Side-chain substitutions in a nanobody directed at RatA

The target is the ribosome association toxin RatA from Myxococcota: MALRSTTKRVASALALIASISLGISPDARADGLTPDQSARLARGESLVFPQTWESNDGARYIGGVTYTIVDASASELAAIFEDVGAYRRLLPRTKQARRAGTDGTDFFIELLQGNSVFETQYTLRVRPIASVAGGGREFRFWLDRASPHGIEDAWGYFRCTPVASATGAPRTLLTYAAVVDVGPGIVRELFEERLRGAMLSVPHLLRRYVAELHQPRAAARPRL

The starting nanobody, numbered sequentially along its chain, is: DVQLVESGGGSVQAGGSLRLSCAASGKTSDIYAMGWFRQAPGKEREGVAAGNVNNGRLYYADSVKGRFTVSLDNAENTVYLQMNSLKPEDTALYYCAAGRPLRGPFLKPEGYDYWGQGTQVTVSS

All structures and binding outcomes described here are computational estimates, and none has been measured.

The first step applies Arg57Gly/Tyr59Phe to CDR2 of the starting design, the initial reference. Arg57 forms a salt bridge with target Asp153 and a hydrogen bond with target Tyr61, which Tyr59 grazes. Predicted binding is reduced. No reliable pose emerges, but glycine cannot replace the arginine's bonds, a likely cost.

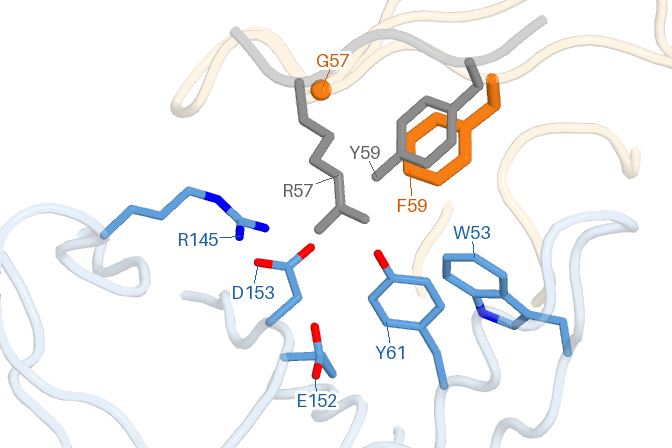
Arg57Gly/Tyr59Phe near target Tyr61 and Asp153, with old side chains gray, new ones orange and target residues blue. Only one of the repeated predictions is pictured each time, with dashes for its possible hydrogen bonds; some don't hold up in repeat predictions, and the text doesn't count them.

Ser29Asp/Asn54Glu alters two residues that hydrogen-bond to target Arg140: Ser29 in CDR1, through its backbone, and Asn54 in CDR2, which also rests on target Trp142. The pair comes out behind in the prediction. Acids might seem suited to a nearby arginine, and the uncertain pose leaves the result unexplained.

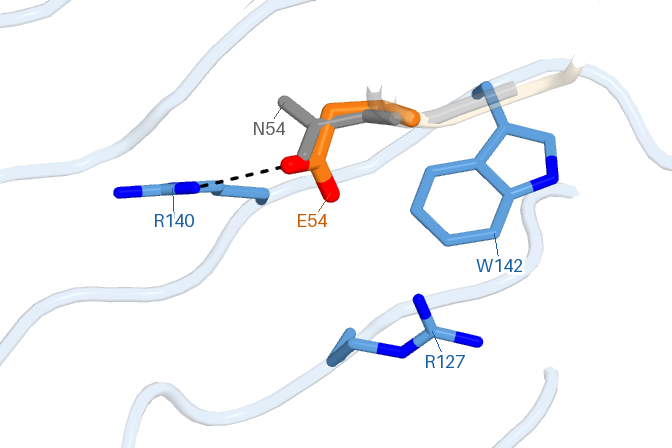
Asn54Glu beside target Arg140 and Trp142.

In CDR3, Leu102Gln/Pro105Val/Phe106Leu replaces three residues lying against target Trp53. Leu102 and Phe106 also meet target Trp155, and the leucine reaches target Ala177 and Val179. The variant is far inferior by the score. Its placement is unclear, but adding a polar amide and removing an aromatic ring probably suits this hydrophobic patch poorly.

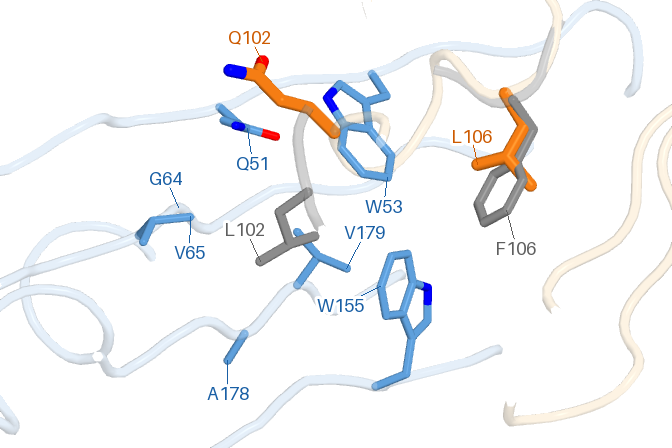
Leu102Gln/Phe106Leu, overlaid on the reference pose, with target Trp53, Trp155 and Val179.

Tyr32His/Asn55Pro/Arg100Ile spans all three loops. Tyr32 contacts target Arg140 and Tyr157, Asn55 contacts target Trp142, and Arg100 skims target residues 29 to 32. The combination is computed to be unfavorable. Proline may distort CDR2, although no dependable structure supports this and the three effects cannot be separated.

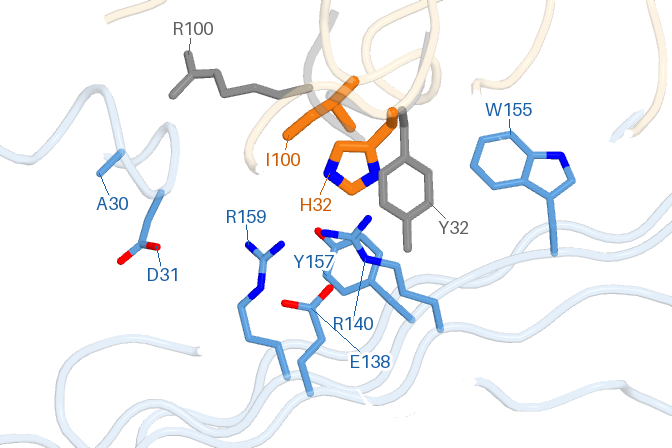
Tyr32His/Arg100Ile, overlaid on the reference pose, near target Asp31, Arg140 and Tyr157.

Ile31Trp/Arg100Leu/Leu102Tyr changes Ile31, which brushes target Arg140, along with the peripheral Arg100 and the closely packed Leu102. This step is predicted to weaken binding. The pose is unresolved; tyrosine may be too bulky or polar for the leucine's site.

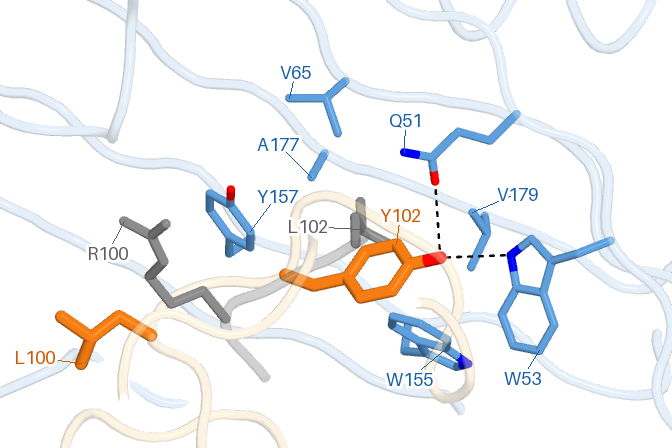
Arg100Leu/Leu102Tyr with target Trp53, Trp155 and Tyr157.

Ser29Phe/Asn54Tyr/Pro101Phe puts aromatic rings at the two positions bonded to target Arg140 and at CDR3 Pro101, which lies on target Tyr157. Predicted binding is greatly improved, and the variant becomes the reference. Phe29 keeps the backbone bond and gains nonpolar contact with target Ile129 and Val132. Tyr54 lies against target Arg140, Trp155 and Tyr157 and hydrogen-bonds to target Arg159, while Phe101 covers the target loop from Ala30 to Gly32. The pose shifts, and binder Tyr32 and framework Asp62 lose their packing. The larger rings probably bury more surface, though the gain belongs to the three together.

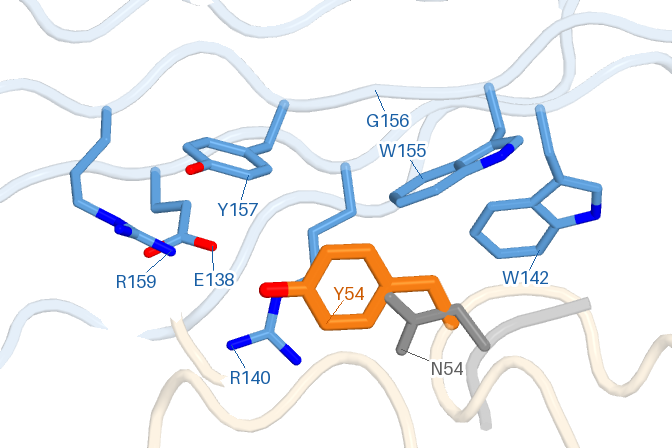
Asn54Tyr among target Arg140, Trp155, Tyr157 and Arg159.

Tyr54Phe/Gly104Leu removes the hydroxyl from the tyrosine bonded to target Arg159 and enlarges a CDR3 glycine that lightly touches target Gln51 and Trp53. It comes out far behind in the prediction. With no trustworthy pose, the missing hydroxyl cannot be distinguished from possible crowding or loop strain at position 104.

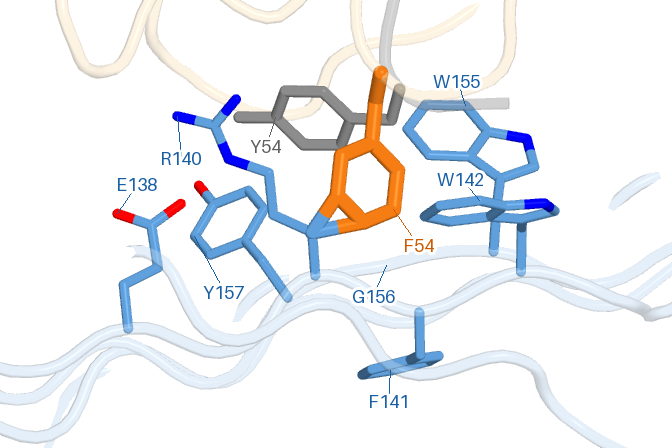
Tyr54Phe near target Arg140, Trp155 and Tyr157.

Tyr54Arg/Leu102Phe/Phe106Arg exchanges three residues that all contact target Trp155. The result is computed to be strongly unfavorable. The complex is not reliably placed, but two new positive charges plausibly disrupt nonpolar packing, and Arg54 could be repelled by target Arg140 and Arg159.

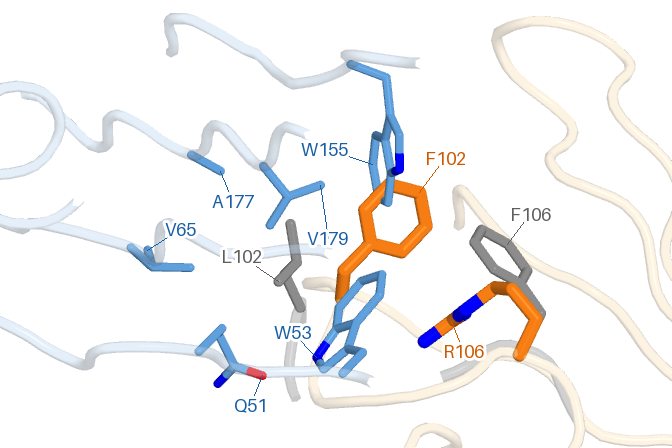
Leu102Phe/Phe106Arg, overlaid on the reference pose, with target Trp53, Val65 and Trp155.

Asp30Val/Arg57Ala acts on two salt bridges, from CDR1 Asp30 to target Arg159 and from Arg57 to target Asp153. Predicted binding is sharply reduced. No clear pose remains, perhaps because neither new side chain offers a polar partner to these charged residues.

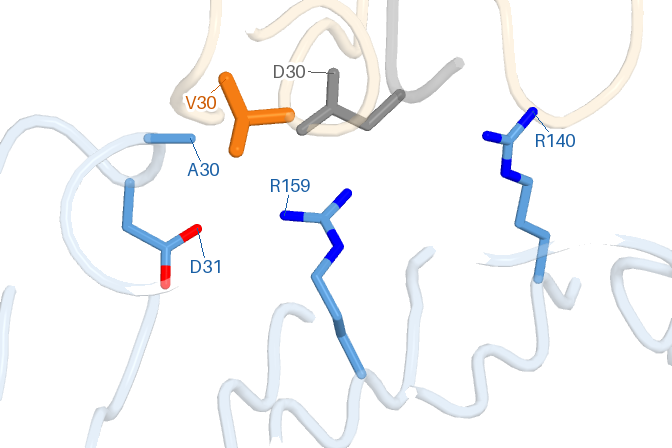
Asp30Val beside target Arg140 and Arg159.

Arg57Trp/Pro105Glu replaces the same arginine together with the proline resting on target Trp53. This variant is markedly inferior by the score. Its contacts are uncertain, but tryptophan cannot form the salt bridge, and glutamate brings charge to an aromatic surface; either may contribute.

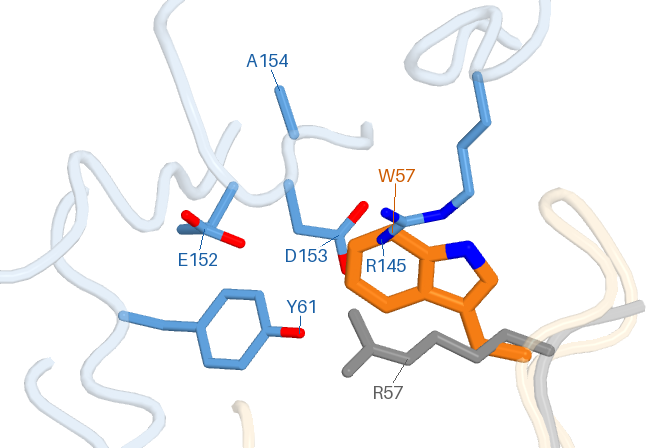
Arg57Trp, overlaid on the reference pose, near target Tyr61, Arg145 and Asp153.

Lys27Tyr/Asn52Met/Phe101Trp involves a CDR1 lysine with no steady contact, a CDR2 asparagine at the edge of target Trp155, and the ring covering target Ala30 to Gly32. The set is predicted to weaken binding greatly. Tryptophan may be too large at position 101, but the structure is too uncertain to tell.

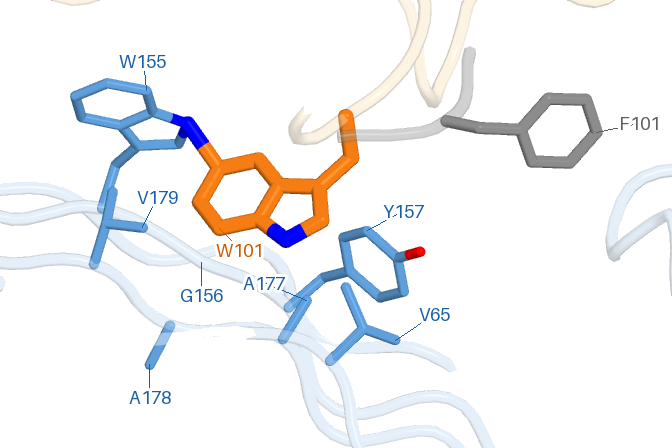
Phe101Trp with target Trp155, Tyr157 and Ala177.

Phe101Ile/Gly104Gln again changes that ring, now with the glycine bordering target Gln51 and Trp53. The prediction puts it far behind, without a settled pose. Isoleucine may cover the target loop less well. Both steps that add a side chain at 104 fare very poorly, suggesting a need for glycine's small size or flexibility.

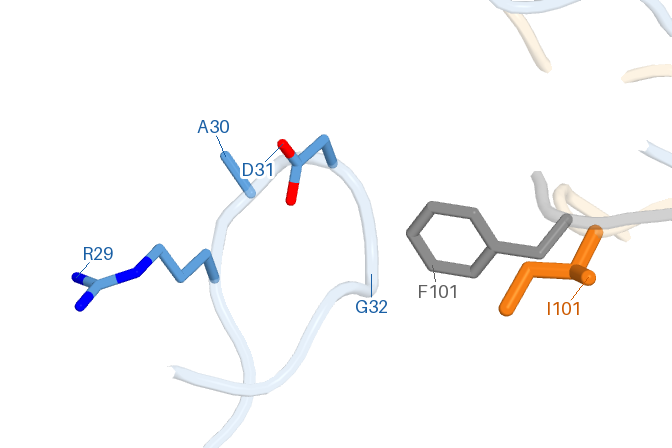
Phe101Ile against target Ala30, Asp31 and Gly32.

Asn52Met/Asn55Ser alters two CDR2 asparagines, the first grazing target Trp155 and the second lying on target Trp142. Predicted binding is reduced. Met52 gains packing against Trp155, but Ser55 scarcely reaches Trp142. As the pose shifts, binder Phe29 and Tyr32 gain contact with target Arg140, while Phe29 leaves target Val132 and Tyr54 leaves target Trp155 and Tyr157. The losses apparently outweigh the gains.

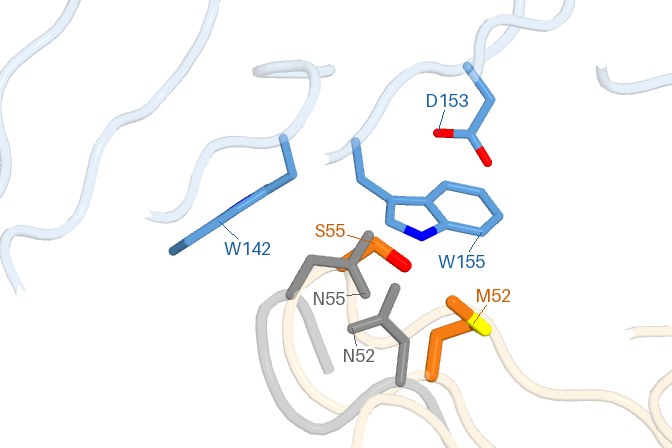
Asn52Met/Asn55Ser near target Trp142 and Trp155.

Tyr54Trp/Pro105Tyr enlarges the tyrosine on target Arg140, Trp155 and Tyr157 and the proline on target Trp53. It is computed to be highly unfavorable. Tyr105 extends to target Glu54 and Ser55, bonding to the Glu54 backbone, and binder Trp54 gains target Trp142 but loses Trp155 and Arg159. The shifted pose also separates Phe29 from target Val132 and breaks the bond from Arg57 to target Tyr61. Added bulk may thus make local contacts at the expense of the wider fit.

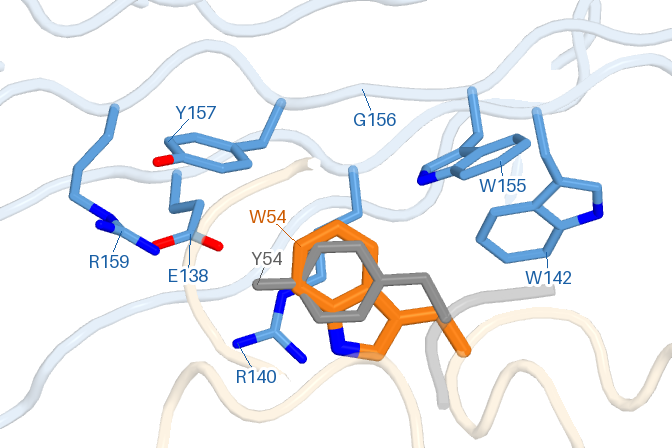
Tyr54Trp among target Arg140, Trp142 and Tyr157.

Phe29Leu/Phe101Ser removes the rings lying on target Ile129 and Val132 and on target Ala30 to Gly32. The variant is far inferior by the score. Leu29 retains only the backbone bond to target Arg140, and Ser101 has no stable contact. Although the pose shifts and CDR3 finds some new contacts, the result suggests that one or both rings matter considerably.

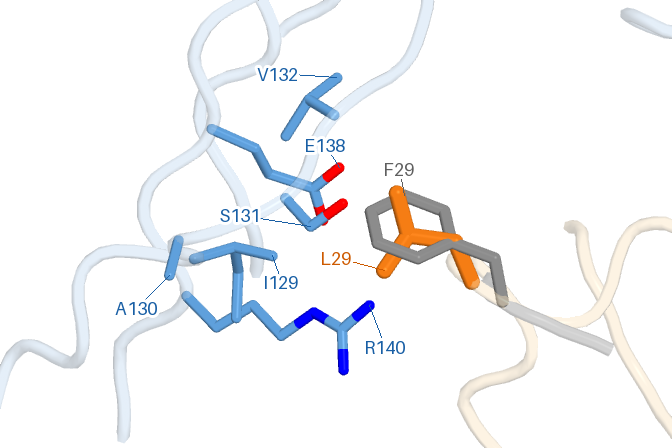
Phe29Leu near target Ile129, Val132 and Arg140.

Asp30Gln/Arg100Val neutralizes the aspartate paired with target Arg159 and an arginine that only brushes target Ala30 and Tyr157. The pair comes out ahead in the prediction and is carried forward into the reference. Gln30 hydrogen-bonds to target Glu138, and both new residues make backbone hydrogen bonds to Arg159. Binder Tyr54 gives up its bond to that arginine but gains target Trp142, while Leu102 adds packing and a backbone bond to target Tyr157. This network appears to more than replace the salt bridge, and removing Arg100 may ease repulsion near Arg159, though neither substitution is tested alone.

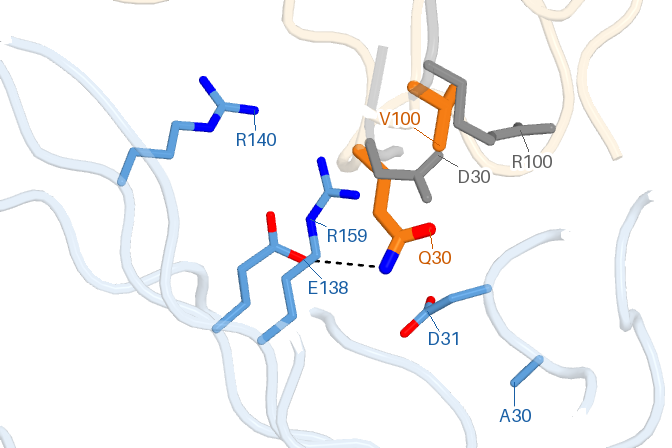
Asp30Gln/Arg100Val with target Glu138 and Arg159.

Asn52Phe/Arg57Asn/Arg103Tyr changes the asparagine beside target Trp155 and two arginines. Arg57 now bridges target Asp57 and Asp153, and CDR3 Arg103 hydrogen-bonds to target Gly32 and Gln51. The step is predicted to weaken binding severely. No reliable pose results, but lost salt bridges are a plausible cause, consistent with every other replacement of Arg57.

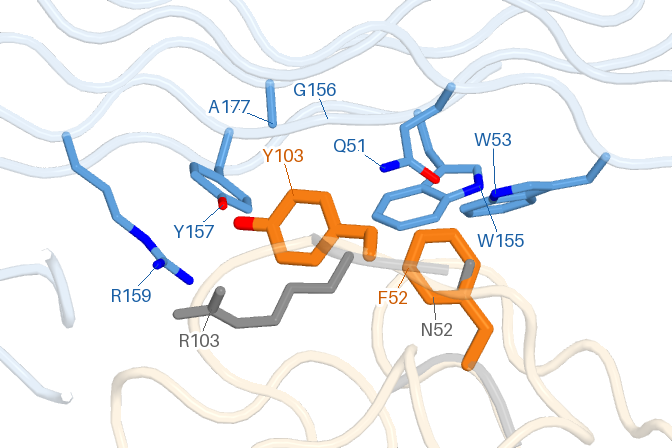
Asn52Phe/Arg103Tyr, overlaid on the reference pose, near target Gln51, Trp53 and Trp155.

The best design, far superior to the start by the score and confidently modelled, carries Ser29Phe/Asp30Gln/Asn54Tyr/Arg100Val/Pro101Phe: DVQLVESGGGSVQAGGSLRLSCAASGKTFQIYAMGWFRQAPGKEREGVAAGNVYNGRLYYADSVKGRFTVSLDNAENTVYLQMNSLKPEDTALYYCAAGVFLRGPFLKPEGYDYWGQGTQVTVSS

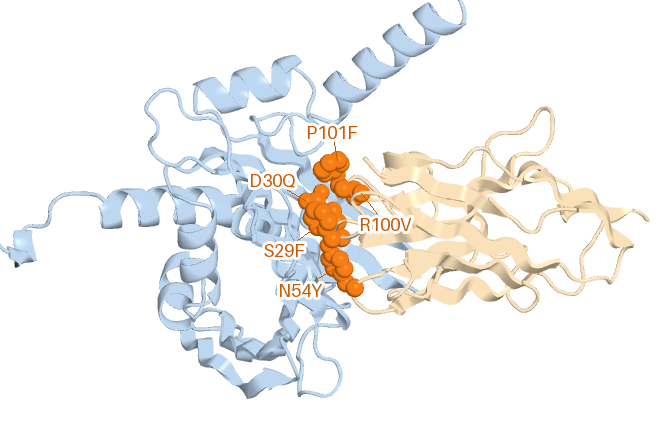
The final complex, with the target pale blue, the binder pale orange and the substituted side chains as orange spheres.

Because substitutions always come in groups, preferences at single positions remain inferences. The predictions favor a binder that covers the aromatic face of the target's strands, with Leu102, Pro105 and Phe106 over target Trp53 and Trp155, and Tyr54 against target Arg140, Trp142, Trp155 and Tyr157. Phenylalanines at binder positions 29 and 101 extend this packing onto neighboring target loops. Among polar contacts, they favor a positive Arg57 facing target Asp57 and Asp153, and a neutral Gln30 with a compact Val100 beside target Arg159. They disfavor designs that remove Arg57, put charge at 105 or 106, replace Leu102 with a polar or aromatic residue, enlarge Gly104, or exchange the rings at 29, 54 and 101, even for similar side chains.